Mutating a minibinder against a Latilactobacillus sakei protein

The target is the primase-like DNA-binding domain-containing protein from Latilactobacillus sakei.

Target sequence: SLNSFEYLIAIIKSSFMMYYIEQFVRNSIIGAVELSSTRLPITYLFNLFRCWCDINNSPTKIKQRTFTTRLIPIMEKAGWQYNKKDLKPLEGFHSIDLDRLKRMDKDGRYTVIINEHDRQGLFFKK

Starting binder: QTDEELEQMFRRLKNFPLEGQQIILRFLIKDVKKGKTPAMKRNTKRLKKKLAKVEVAARREAARNQ

Every structure and outcome here is computed, with no binding measurement behind it.

Problem: The binder's I23, in helix 2, rests against target Y19. With I23R, is binding tightened or loosened?

Solution: Tightened, by prediction, and this design becomes the incumbent. R23 keeps the Y19 contact and adds a salt bridge to target E22. Arginine probably suits the spot because its stem can pack while its charged tip reaches the acid.

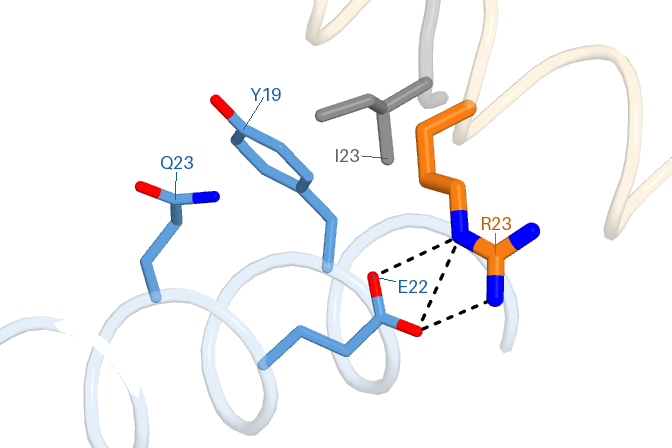
I23R beside target Y19, E22 and Q23, with the old side chain gray, the new one orange and target residues blue. The close-ups each come from a single predicted structure, whose polar contacts are dashed; some don't hold up in repeat predictions, and the text doesn't count them.

Problem: Binder F27 lies against target S15, M18 and E22. L28 touches target I11 and I12 and has a backbone hydrogen bond to S15, while N43 grazes target L8. Should we expect F27N/L28A/N43L to improve the binder?

Solution: No, expect a steep decline. No reliable complex emerges. Lost hydrophobic packing may be responsible, but no single mutation can be blamed.

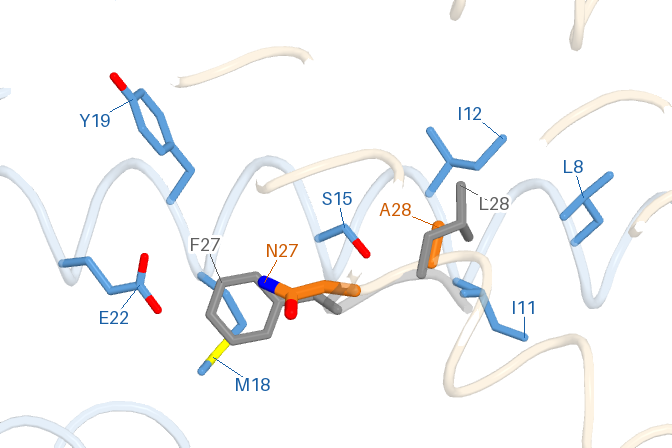
F27N and L28A, with target I11, I12, S15, M18 and E22.

Problem: In helix 2, binder I24 sits among target S15, F16 and Y19. Does I24L bind better or worse than the incumbent?

Solution: Far worse, as modelled, with no dependable binding position. Leucine matches isoleucine in size and greasiness, so the site seems sensitive to where the side chain branches.

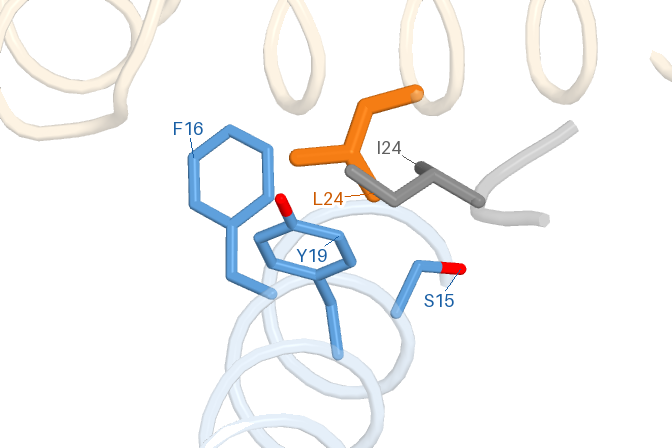
I24L, with target S15, F16 and Y19.

Problem: Binder F27 covers target S15, M18 and E22. Is F27H likely to gain or lose affinity?

Solution: Likely to lose it. H27 hydrogen-bonds to target E22, but the old packing goes, as does binder L28's backbone bond to target S15. The polar contact apparently cannot repay those losses.

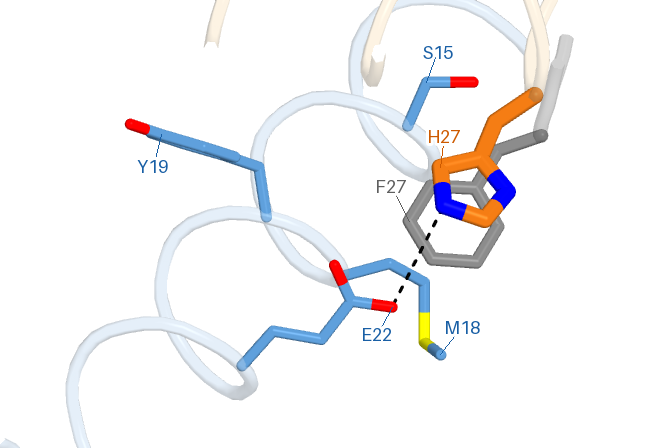
F27H, with target S15, M18, Y19 and E22.

Problem: Binder E5 and R12, in helix 1, touch target I9 and F16 respectively, and D31, in helix 2, touches target I11. Would E5D/R12Q/D31E give a better binder?

Solution: No, a much worse one is predicted. It has no convincing fit to inspect. Both acids keep their charge, so altered reach or the loss of arginine may matter, but the effects cannot be separated.

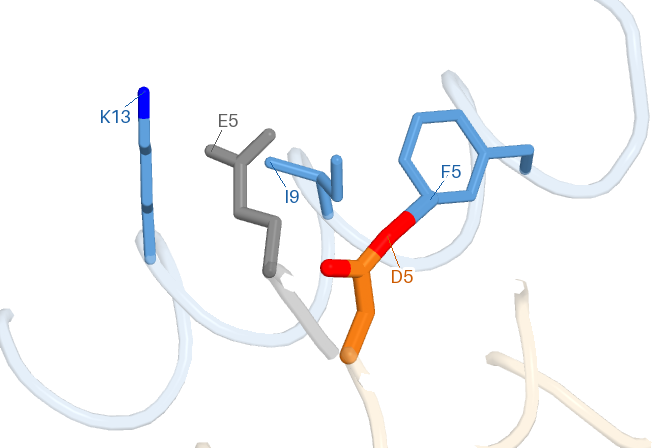
E5D, with target F5, I9 and K13.

Problem: Binder M40, in helix 3, leans on target Y7. Would M40Q be a stronger or weaker candidate?

Solution: Much weaker, the prediction suggests, and its placement is uncertain. Glutamine's polar amide may sit poorly where methionine meets the aromatic ring.

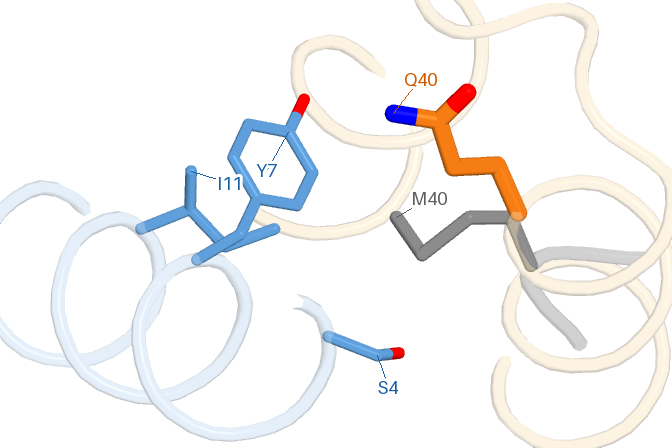
M40Q, with target S4, Y7 and I11.

Problem: Binder E5 touches target I9, while loop residue P17 and helix 2 residue G20 only brush target Y19. Does E5D/P17Y/G20M tighten or loosen binding?

Solution: Predicted binding loosens greatly, leaving no trustworthy complex. The bulkier side chains could crowd target Y19, though E5D, present in another losing design, could also contribute.

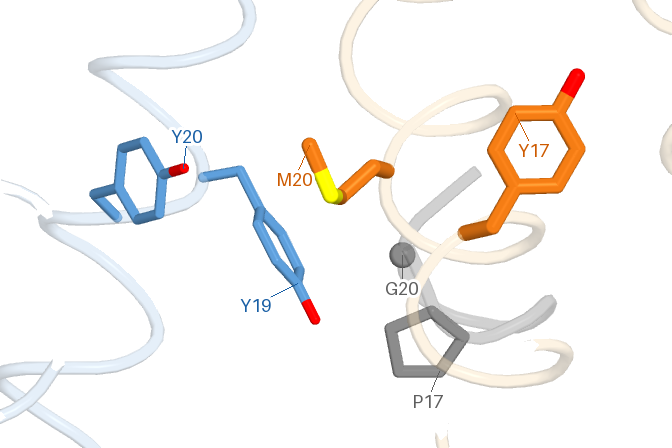
P17Y and G20M near target Y19 and Y20, with the variant overlaid on the earlier design's pose.

Problem: Q1, at the binder's N-terminus, lies against target F5. If we introduce Q1M, should the binder improve?

Solution: No, expect a large decline. The binder cannot be placed with confidence. Methionine looks a reasonable partner for phenylalanine, and the contacts do not explain the result.

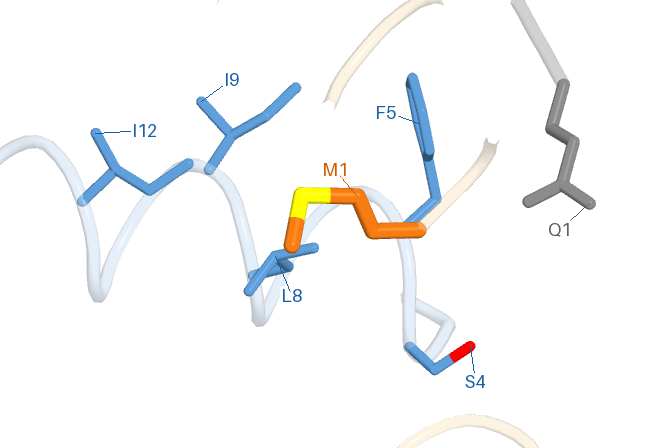
Q1M near target F5, L8 and I9, with the variant overlaid on the earlier design's pose.

Problem: Binder T2, just before helix 1, hardly reaches target F5. Does T2D bind better or worse than the incumbent?

Solution: Far worse, by prediction, with no settled arrangement on the target. A charge near this hydrophobic patch may be unwelcome, but so faint a contact explains little.

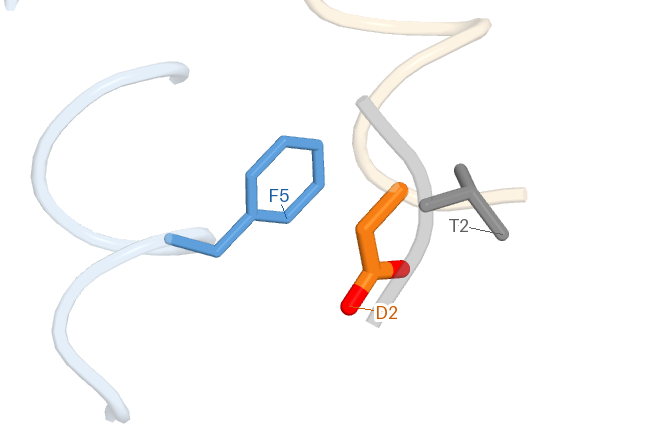
T2D, with target F5.

Problem: In helix 1, binder M9 nestles against target I12, K13 and F16. Is M9D likely to gain or lose affinity?

Solution: Likely to lose a great deal, and no credible complex appears. Despite the nearby lysine, aspartate is probably too short and too costly to strip of water between hydrophobic side chains.

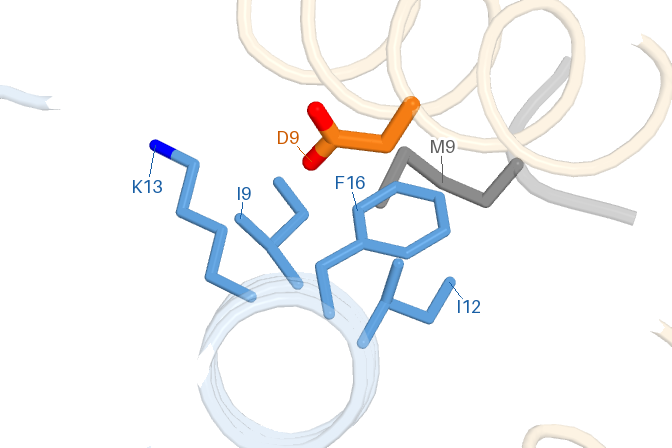
M9D, with target I9, I12, K13 and F16.

Problem: Binder R12 lies along target F16. Would ordering R12Y give us a better binder?

Solution: No, a far worse one is expected, without a reliable docking position. Arginine's flexibility or charge may matter here, and an aromatic neighbour does not guarantee that another ring fits.

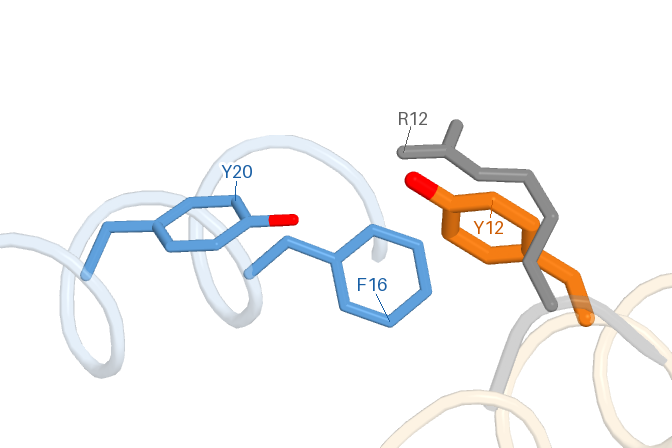
R12Y near target F16 and Y20, with the variant overlaid on the earlier design's pose.

Problem: The binder's own F16, in the loop after helix 1, meets target F16, Y19 and Y20. Is F16N a stronger or weaker candidate?

Solution: Weaker, as modelled. N16 only skims those residues, suggesting that this aromatic cluster needs a large nonpolar partner.

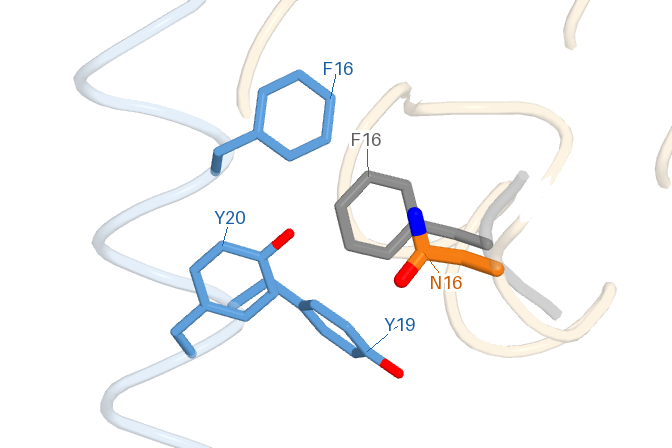
Binder F16N, with target F16, Y19 and Y20.

Problem: Binder D31 rests on target I11. With D31V, is binding tightened or loosened?

Solution: Loosened, by prediction. V31 just grazes target Y7. Binder M40 and N43 gain packing on target S4 and L8 respectively, but M9 loses target F16, F27 loses target M18 and E22, and R23 nears the like-charged target R26. The binder seems to shift at the expense of its central contacts.

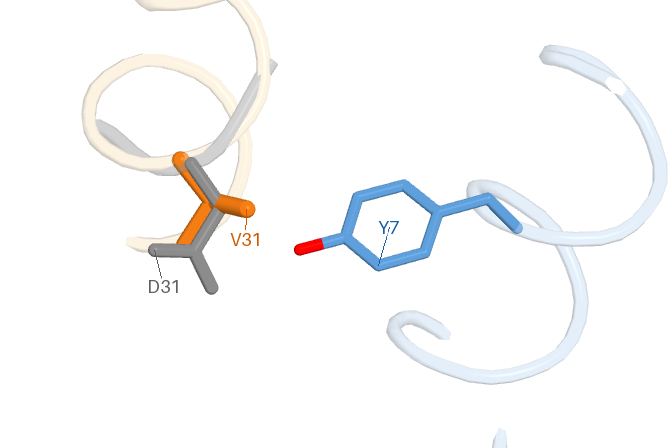
D31V near target Y7, with the old binder overlaid on the new pose.

Problem: Binder Q1 touches target F5, E5 touches target I9, and L28 meets target I11 and I12 while its backbone bonds to S15. Should we expect Q1S/E5A/L28A to improve the binder?

Solution: Yes, improvement is expected, and these mutations join I23R in the incumbent. The new contacts are all light: S1 with target F5, A5 with target F5, L8, I9 and I12, and A28 with target I11 and S15. Smaller side chains may let the helices settle together, though no one mutation earns the credit.

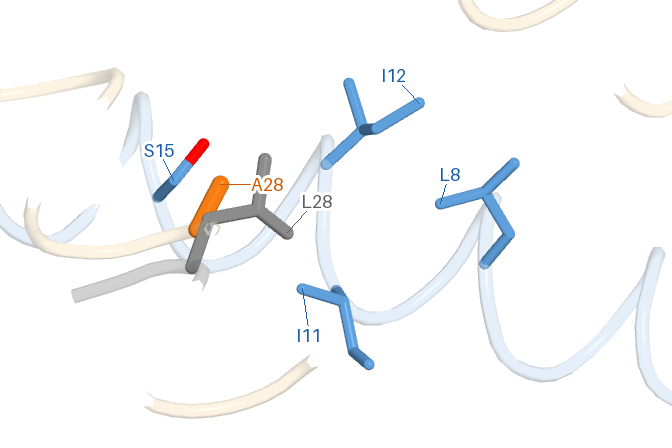
L28A, with target L8, I11, I12 and S15.

Problem: In helix 3, binder N43 scarcely meets target L8. Does N43R bind better or worse than the incumbent?

Solution: Better; predicted binding improves, and N43R is carried forward. R43 packs against target L8 and hydrogen-bonds to the side chain and backbone of target S4, probably thanks to its longer reach. Elsewhere, binder E19 gains a salt bridge to target R26, R23 packs against target E22 but nears the positive K77, and T2 leaves target L8.

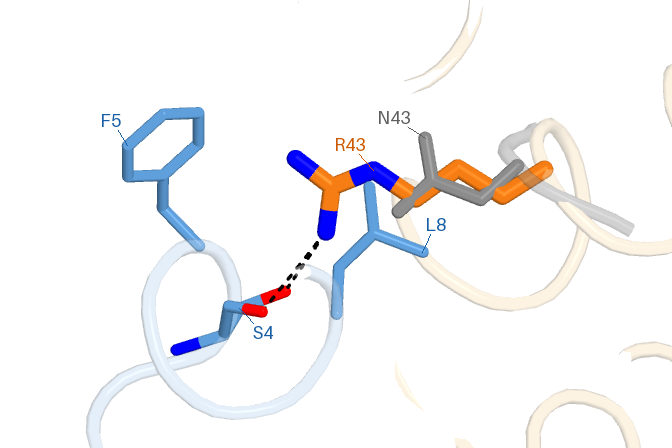
N43R, with target S4, F5 and L8.

Problem: Binder F27 covers target S15, M18 and E22, D31 meets target I11, and M40 meets target Y7. Is F27M/D31E/M40A likely to gain or lose affinity?

Solution: Likely to lose heavily, with no clear binding position. D31E again appears in a losing design, but is never tested alone, so its role is only a suspicion.

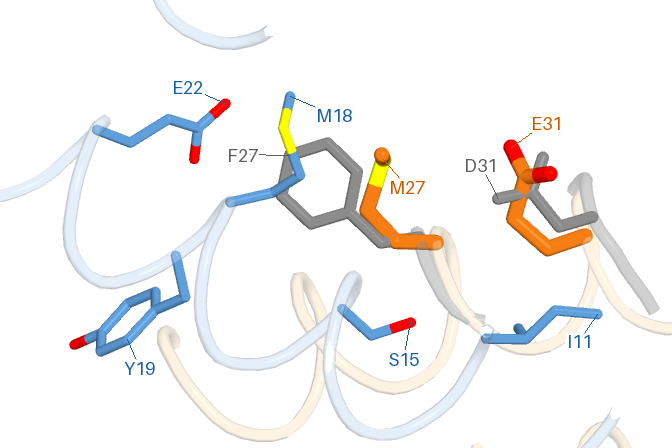
F27M and D31E near target I11, S15, M18 and E22, with the variant overlaid on the earlier design's pose.

Problem: Binder F27 and M40 have those same partners, and V32, in helix 2, touches target I11. Would F27M/V32L/M40S give a better binder?

Solution: No, an equivalent one is predicted, so the incumbent stays. M27 packs against target S15, M18 and Y19, L32 keeps target I11, and S40 only brushes target Y7. Binder D31 gains a backbone hydrogen bond to target Y7, while R23 loses its packing on target E22 and draws away from K77. Gains and losses may cancel, and F27M is evidently tolerable in this company.

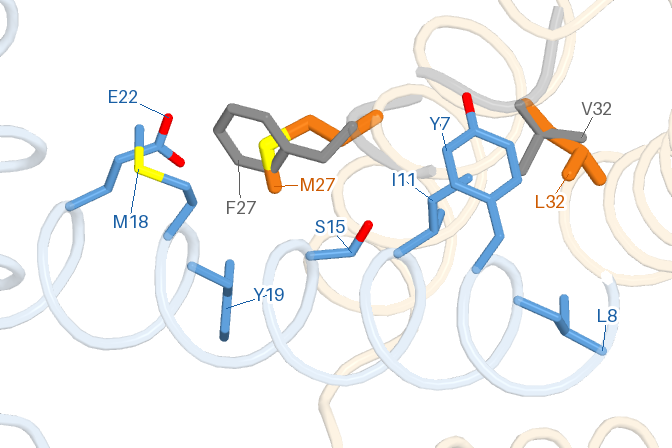
F27M and V32L, with target I11, S15, M18 and Y19.

Problem: Binder I24 still sits among target S15, F16 and Y19. Would I24S be a stronger or weaker candidate?

Solution: Far weaker, as computed, with no dependable complex. Small, polar serine probably leaves empty the space that isoleucine fills.

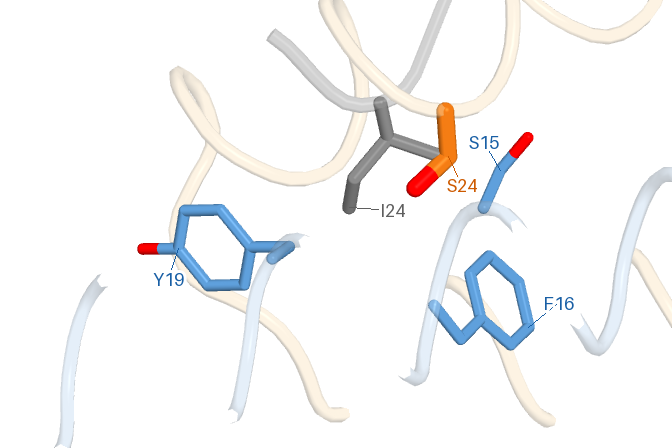
I24S, with target S15, F16 and Y19.

Problem: In the incumbent, binder A28 makes a backbone hydrogen bond to target S15. With A28T, is binding tightened or loosened?

Solution: Seemingly neither, by prediction, and alanine stays. T28 keeps that bond and adds a side-chain hydrogen bond to the same serine, which may merely replace bonding to water.

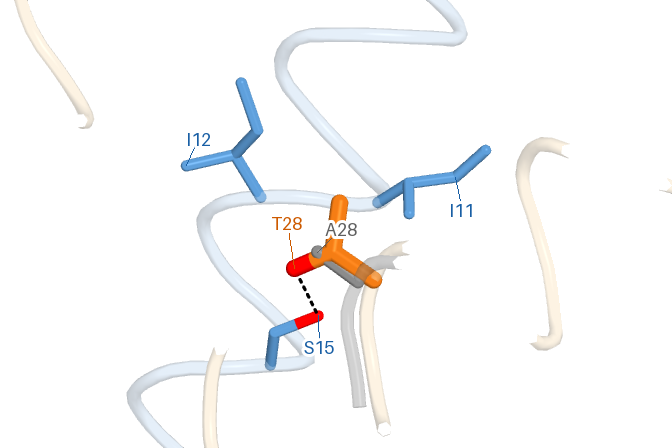
A28T, with target I11, I12 and S15.

The best design carries Q1S/E5A/I23R/L28A/N43R. It is predicted to bind far better than the start, with a confidently modelled interface.

Final binder: STDEALEQMFRRLKNFPLEGQQRILRFAIKDVKKGKTPAMKRRTKRLKKKLAKVEVAARREAARNQ

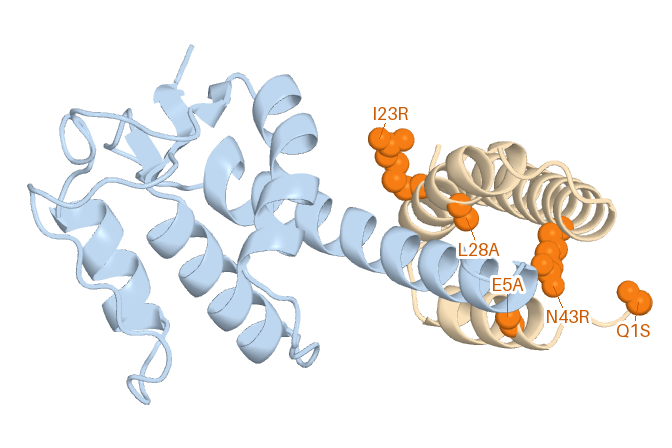
The final complex, with the target pale blue, the binder pale orange and side chains that differ from the start as orange spheres.

The predictions favor a hydrophobic centre laid against the target's helices. On the binder, that means methionine at 9 against target I12 and F16, leucine at 13 against target F16, and phenylalanine at 16 against target F16, Y19 and Y20. Position 24 prefers isoleucine even to leucine. Position 27 suits a large nonpolar side chain over target S15 and M18, either phenylalanine or, in one combination, methionine.

Around that centre, they favor long polar side chains that reach a partner: binder R23 to target E22, E19 to target R26, and R43 to target S4 and L8. Small residues at binder positions 1, 5 and 28 do well together, and threonine also serves at 28. Binder T2, R12 and D31 are best kept, as is M40 against target Y7, although serine is tolerated there alongside other mutations.

The predictions argue against putting polar or charged residues at binder positions 9, 16, 24 and 27, against methionine at 1 or glutamine at 40, and against giving up close packing for a hydrogen bond.